# Mutating a minibinder against a Shewanella DUF1090 protein

Our target is a DUF1090 domain-containing protein from Shewanella.

Here is its sequence: MFCRYGCLLVLLCSGAALAQDESPKGCAAKLAAIETQLVEAKAAGNQAKAEGLEQARQAVLTHCDDDKLYQERLAKVETLEAKLVERQNELTDAIAVGKSMDKINKKRQKVAEAQAELDQAQAKLEQ

And here is the starting minibinder: GFEEIARRLARLIRESGLSAPELRAEVKRIIENAGPEITEYEKIKLQQPSRKLIREVFAARRAQ

Computed backbone of the complex, before any changes:
Amino acid sequence: MFCRYGCLLVLLCSGAALAQDESPKGCAAKLAAIETQLVEAKAAGNQAKAEGLEQARQAVLTHCDDDKLYQERLAKVETLEAKLVERQNELTDAIAVGKSMDKINKKRQKVAEAQAELDQAQAKLEQ
Amino acid sequence: GFEEIARRLARLIRESGLSAPELRAEVKRIIENAGPEITEYEKIKLQQPSRKLIREVFAARRAQ
């Protein structure tokens, strides 16, 4: 009675079917954005923009490398992360030494600004 | 307290199956909701390790 289903559990490869992001990522996403803009430029009759976009499209098809794109985006994230940590240290130091509330609030604003930059770069890294 | 929240964040990041944007949002929510329980300094100390762990999980998945 206690081993009724013991062997069946080993055979079940349960994959959680969660909603997946099916949008393109990396180089494919860069290409899709160019193609959308190309359609728009042609529809607007903007021949110069369309020619520039076609050149950009060919450059992506020829030269875009997902690993290099990821590493470039990661380097940007790492730079902005170091900036955020620096602003956070300035804030915690100002609090620890008892600076005026006005000065502490200016440091909080600098942290918020650095955080926003990092968030934008982090989102780009994940595209 | 701080240690419990840190363990909860690590478990979430490693085990949830969430996307990176979803993980970033959920980590932010957990840290913000911990406000009465932990100090502003402790919230800051949780943020960088969580960002790094998310990035490490993604890097491991990309290498596979």

All the structures and effects we discuss are computed rather than measured, and real binding may differ.

## Round 1: p.Arg24Met

We would expect the p.Arg24Met variant to bind far more weakly than the starting design. Arg24, on the binder's second helix, rests against the target's Gln122 and forms a salt bridge with its Glu126. Methionine is long but uncharged, and the variant cannot be placed reliably on the target, perhaps for want of that charge. The starting sequence remains our working design.

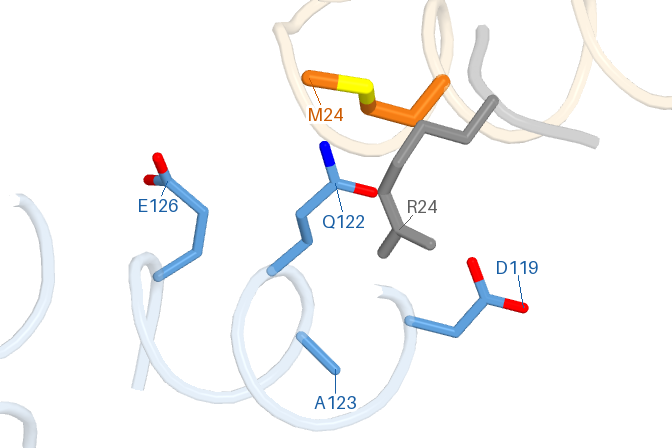
Here is p.Arg24Met near target Gln122 and Glu126, with the old side chain gray, the new one orange and target residues blue. The close-ups each come from a single predicted structure, whose polar contacts are dashed; the text goes by what most predictions agree on, which may be fewer bonds.

## Round 2: p.Arg55Asp

Carrying p.Arg55Asp, the binder is impaired in predicted binding relative to the working design. On its third helix, Arg55 lies against target Leu74 and pairs with target Glu81. Aspartate would put a negative charge near that glutamate. Repulsion is a reasonable guess, though the variant's position is uncertain. We keep arginine.

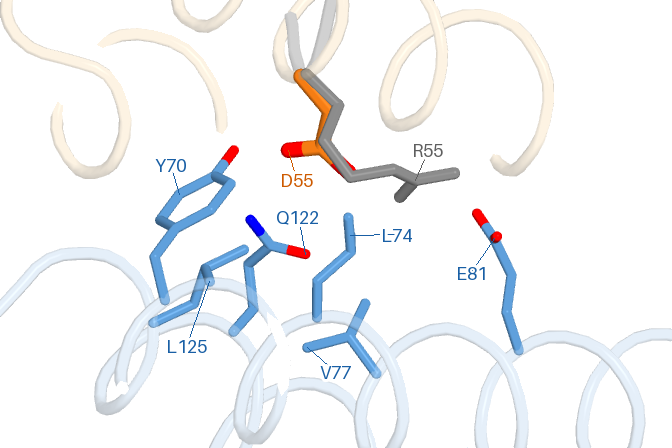
The p.Arg55Asp variant is laid onto the earlier pose, near target Leu74 and Glu81.

## Round 3: p.Arg62Lys

Built from the working design, p.Arg62Lys is predicted to be the weaker binder. Arg62, late in the binder's third helix, leans on target Tyr70. Lysine keeps the charge, yet gives no dependable binding arrangement. Arginine's flat guanidinium group may suit an aromatic neighbor better, and it stays.

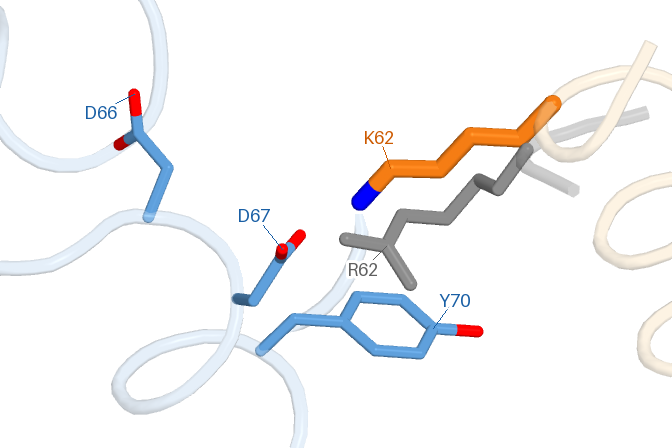
We see p.Arg62Lys with target Asp66, Asp67 and Tyr70.

## Round 4: p.Gly17Val + p.Arg24Lys

What happens to predicted binding with p.Gly17Val + p.Arg24Lys? It drops sharply. Gly17 sits in a binder loop, without lasting contact with the target, while Arg24 meets target Gln122 and Glu126. Valine could strain the loop, and lysine could fit poorly in arginine's place. With both changed and the complex uncertain, we cannot divide the blame. Neither is kept.

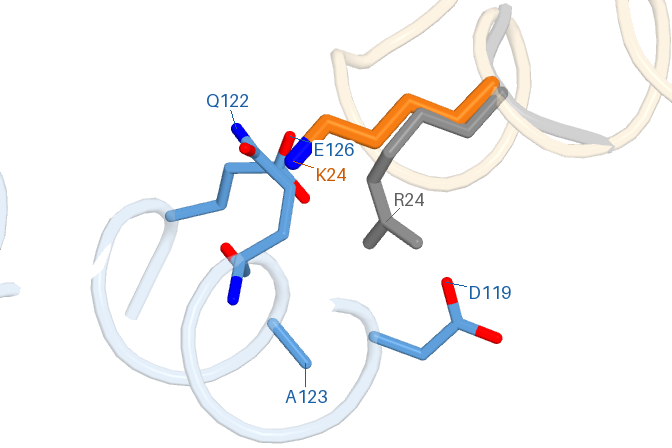
Here p.Arg24Lys is overlaid on the earlier pose, beside target Gln122 and Glu126.

## Round 5: p.Arg24Lys + p.Lys52Ile

One would expect p.Arg24Lys + p.Lys52Ile to bind more weakly than the working design, so we leave it behind. The binder's Lys52, on the third helix, only grazes target Glu81, and the variant's contacts cannot be read with confidence. Both pairs containing Lys24 lose ground, which suggests that charge alone cannot replace Arg24, although neither isolates that mutation.

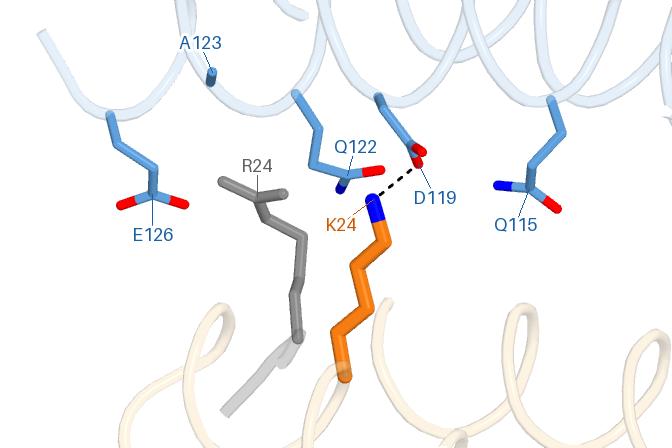
This view shows p.Arg24Lys with target Asp119, Gln122 and Glu126.

## Round 6: p.Ile44Leu

With p.Ile44Leu, modelled binding is severely impaired relative to the working design. Ile44, on the binder's third helix, sits against target Gln88. Leucine is the same size and similarly hydrophobic, but branches farther from the backbone, and no convincing complex emerges. Shape seems to matter here, and we retain isoleucine.

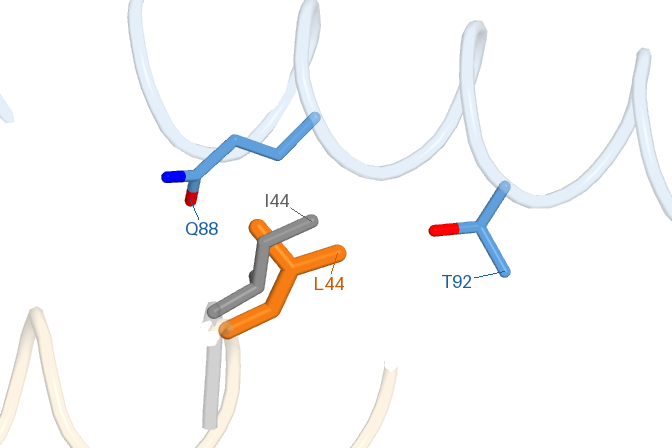
The p.Ile44Leu mutation appears beside target Gln88 and Thr92.

## Round 7: p.Phe58Asp

Made from the working design, p.Phe58Asp is predicted to be by far the stronger binder. Neither phenylalanine nor aspartate at this third-helix position keeps in contact with the target, but the binder shifts. Its Ile44 gains packing against target Thr92, and its Gln48 a hydrogen bond to target Asn89. Its Arg51 settles against target Leu84, giving up a salt bridge to target Glu81 and contact with target Leu118.

Direct contacts at position 58 do not explain the gain. Trading a bulky ring for a small, charged group may favor the new seating indirectly. This becomes our working design.

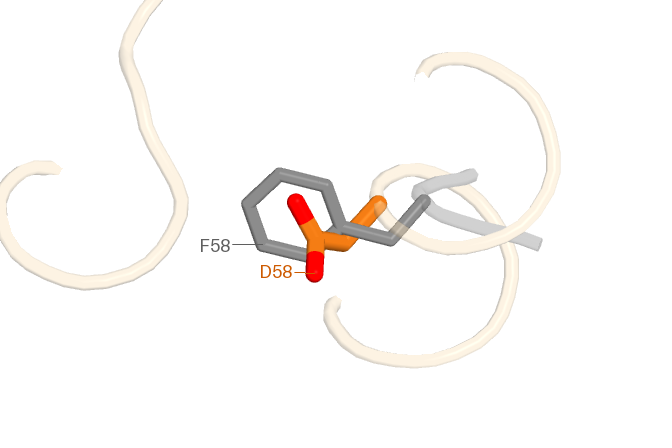
We see p.Phe58Asp with the old binder laid onto the new pose, and no target residue near enough to draw.

## Round 8: p.Tyr41Thr + p.Ile44Tyr

With p.Tyr41Thr + p.Ile44Tyr, predicted binding falls steeply. In the working design, both third-helix residues touch target Thr92, and Ile44 also meets target Gln88. The variant finds no clear placement. Threonine may leave a gap, or the new tyrosine may crowd the surface. We take neither forward.

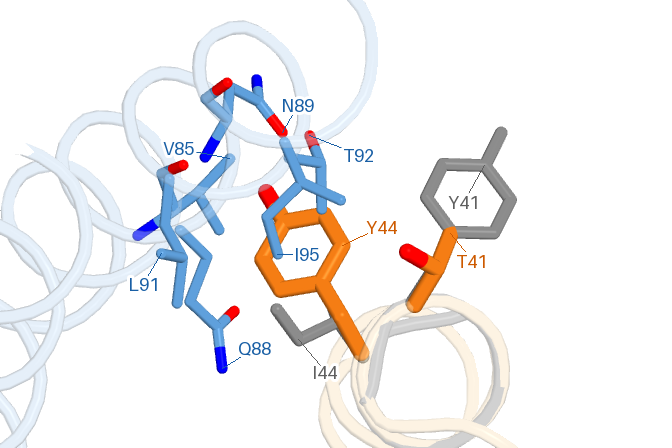
Here p.Tyr41Thr + p.Ile44Tyr is superimposed on the earlier pose, near target Gln88 and Thr92.

## Round 9: p.Arg62Trp

We would expect p.Arg62Trp to hold the target less tightly than the working design. The binder's Arg62 both packs against and hydrogen-bonds to target Tyr70, whereas tryptophan makes no persistent contact. An aromatic ring is apparently no substitute, even though binder Gln48 picks up packing against target Gln88. Arginine stays.

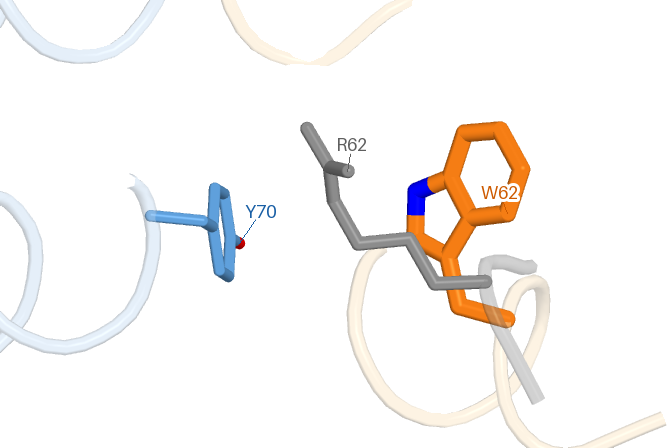
This is p.Arg62Trp alongside target Tyr70.

## Round 10: p.Pro21His + p.Ile44Asn

Carrying p.Pro21His + p.Ile44Asn, the binder is greatly impaired in predicted binding, and the working design stands. Pro21, on its second helix, rests on target Glu126, while Ile44 lies against target Gln88 and Thr92. Both become polar, which could spoil that packing, but the modelled complex is too uncertain to show how.

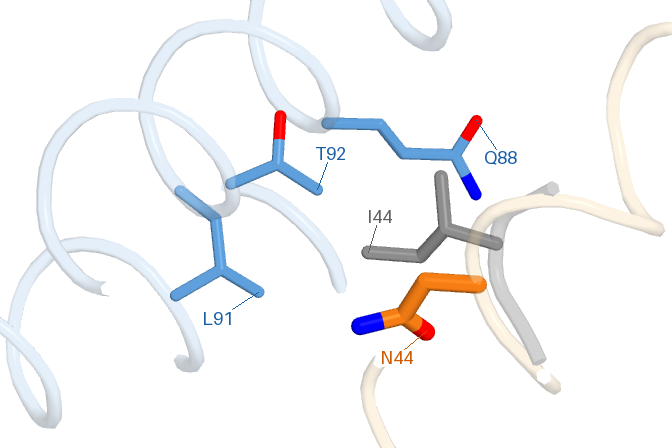
The p.Ile44Asn mutation is laid onto the earlier pose, with target Gln88, Leu91 and Thr92.

## Round 11: p.Glu40Gln

Set beside the working design, p.Glu40Gln is predicted to be much the weaker binder. Glu40, on the binder's third helix, touches target Ile95 and makes a salt bridge with target Arg108. Glutamine nearly preserves the shape while removing the charge, and the binder no longer docks convincingly. That points to the salt bridge as important. We keep glutamate.

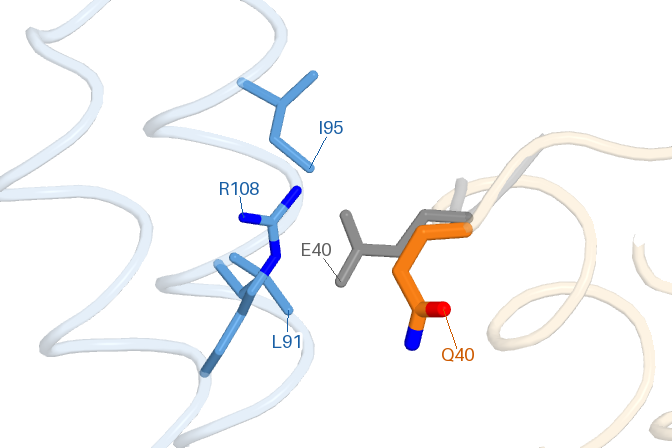
Here p.Glu40Gln is overlaid on the earlier pose, near target Leu91, Ile95 and Arg108.

## Round 12: p.Pro21Ile + p.Glu40Asp

And with p.Pro21Ile + p.Glu40Asp? Computed binding goes down a long way, and we get no trustworthy view of the new contacts. Aspartate keeps the charge but may be too short to reach target Arg108. Equally, isoleucine may fit worse than proline against target Glu126. The working design is unchanged.

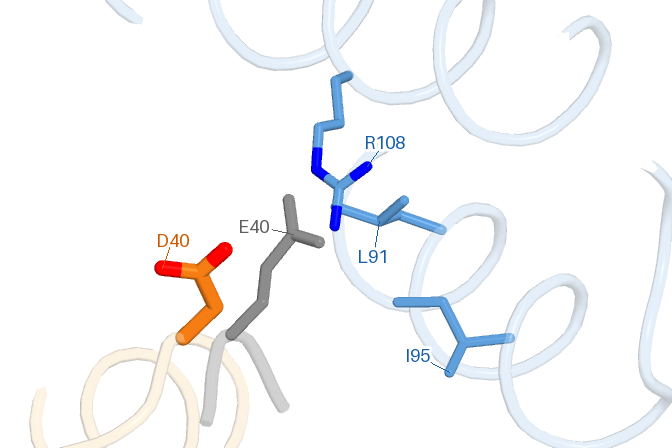
We see p.Glu40Asp with target Leu91, Ile95 and Arg108.

## Round 13: p.Pro21Tyr + p.Arg24Asn

One would expect p.Pro21Tyr + p.Arg24Asn to bind far more weakly than the working design. Tyrosine preserves proline's contact with target Glu126, but asparagine only brushes target Gln122, where arginine packs. The binder's Arg51 also loses a hydrogen bond to target Gln88. Shortening residue 24 is a plausible cause, though tyrosine may contribute. We discard both.

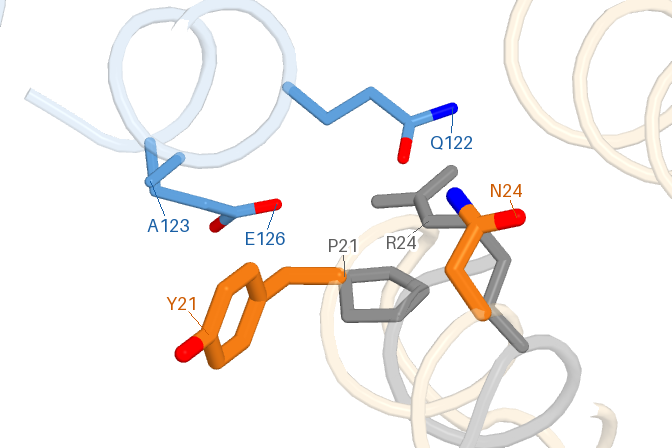
This view shows p.Pro21Tyr + p.Arg24Asn with target Gln122, Ala123 and Glu126.

## Round 14: p.Gln47Thr + p.Arg55Met

With p.Gln47Thr + p.Arg55Met, the binder is heavily impaired in modelled binding. On the working design's third helix, Gln47 hydrogen-bonds to target Gln88 and Arg55 pairs with target Glu81. Threonine has less reach, and methionine offers glutamate no polar partner. Either could matter, but the variant's placement is unresolved. Neither goes forward.

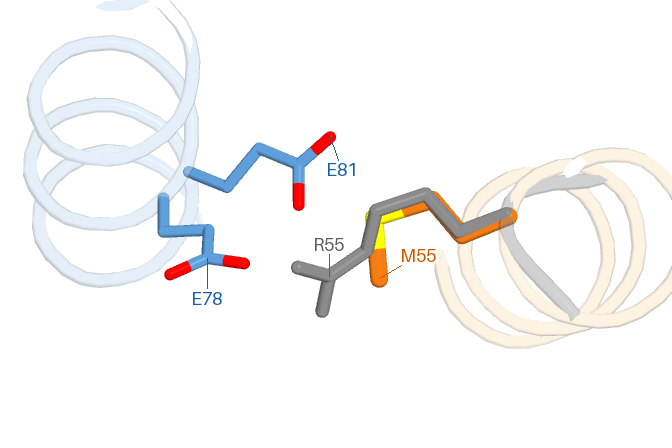
Here p.Arg55Met is superimposed on the earlier pose, beside target Glu78 and Glu81.

## Round 15: p.Tyr41Gln + p.Ile44Leu

Derived from the working design, p.Tyr41Gln + p.Ile44Leu is predicted to be a far weaker binder. Both positions lose their packing against target Thr92, and leucine merely skims target Gln88. The binder shifts: its Ala20 replaces Pro21 against target Glu126, and its Arg51 returns to target Glu81 and Leu118. Meanwhile, its Glu40 loses the salt bridge to target Arg108, and its Gln48 leaves target Val85.

Leucine alone fares badly in round 6, so it probably contributes here. We set the pair aside.

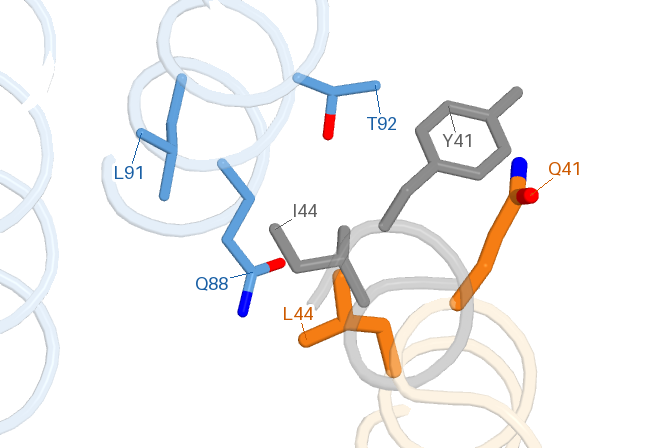
The p.Tyr41Gln + p.Ile44Leu pair appears with target Gln88, Leu91 and Thr92.

## Round 16: p.Gln48Arg

What does p.Gln48Arg do to predicted binding? It sends it sharply down. Gln48, on the binder's third helix, lies against target Val85 and hydrogen-bonds to target Gln88 and Asn89. Arginine is longer, charged and unable to accept hydrogen bonds with its side chain. It may simply not fit, although we have no reliable complex to inspect. The working design stands.

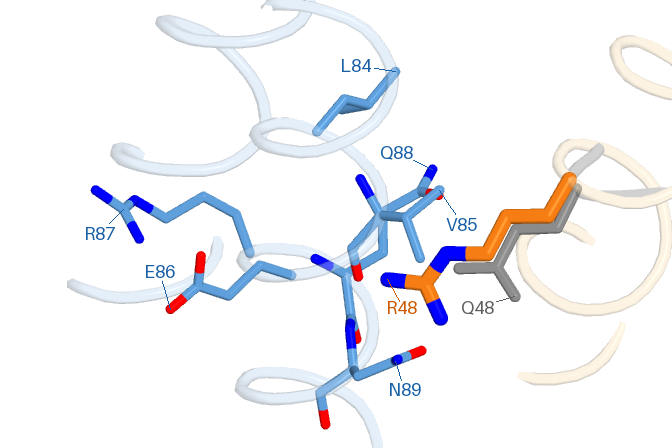
Here p.Gln48Arg is laid onto the earlier pose, near target Val85, Gln88 and Asn89.

## Round 17: p.Gln48Asn + p.Arg55Asn

We would expect p.Gln48Asn + p.Arg55Asn to bind more tightly than the working design. The binder's Asn48 keeps the hydrogen bond to target Gln88, without glutamine's contacts to target Val85 and Asn89. Its Asn55 hydrogen-bonds to target Glu81, while its Arg51 leaves target Leu84 to pack against Glu81 and take over the salt bridge. Binder Ile44 loses target Thr92, and binder Gln47 loses its hydrogen bond to target Gln88.

Perhaps a small amide makes room for Arg51 while still donating a hydrogen bond, which the aspartate and methionine tried at position 55 cannot do. Neither mutation is tested alone, so the credit goes to the pair, and we keep both.

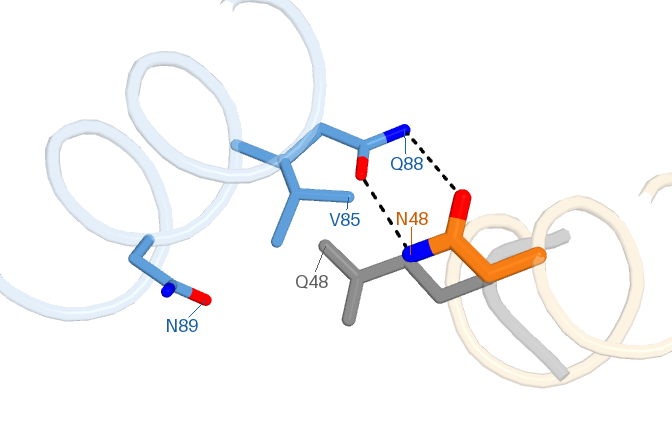
This view shows p.Gln48Asn with target Val85, Gln88 and Asn89.

## What this target wants from a binder

Our best design carries p.Gln48Asn + p.Arg55Asn + p.Phe58Asp. It is predicted to bind far better than the start, with a confidently modelled interface.

Here is its sequence: GFEEIARRLARLIRESGLSAPELRAEVKRIIENAGPEITEYEKIKLQNPSRKLINEVDAARRAQ

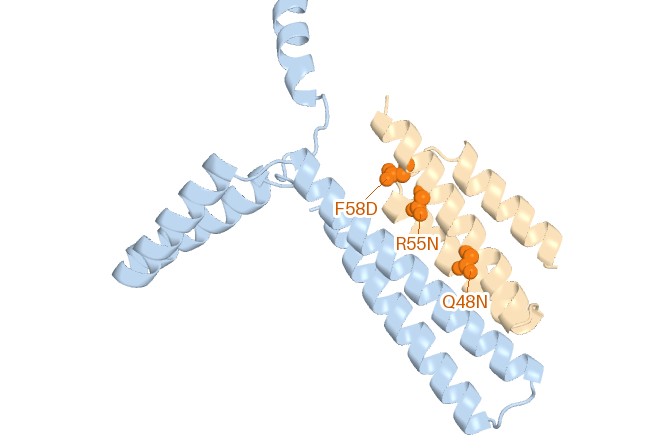
The whole final complex shows the target in pale blue and the binder in pale orange, with side chains that differ from the start as orange spheres.

The predictions favor a largely polar binder face against the target's helices. On the binder's third helix, they favor glutamate at 40, pairing with target Arg108 and touching target Leu91, and both isoleucine at 44 and a short amide at 48 against target Gln88. Arginine at 51 and asparagine at 55 share target Glu81, while arginine at 62 engages target Tyr70 and Glu126. On the second helix, proline at 21 and arginine at 24 rest against target Glu126 and Gln122, respectively. Aspartate is preferred to phenylalanine at 58, despite making no lasting contact.

The predictions disfavor neutralizing binder Glu40, replacing binder Arg24, putting arginine at 48, or facing target Glu81 with an acid at 55. They also caution us against assuming that a similar side chain will do: both leucine at 44 and lysine at 62 lower predicted binding.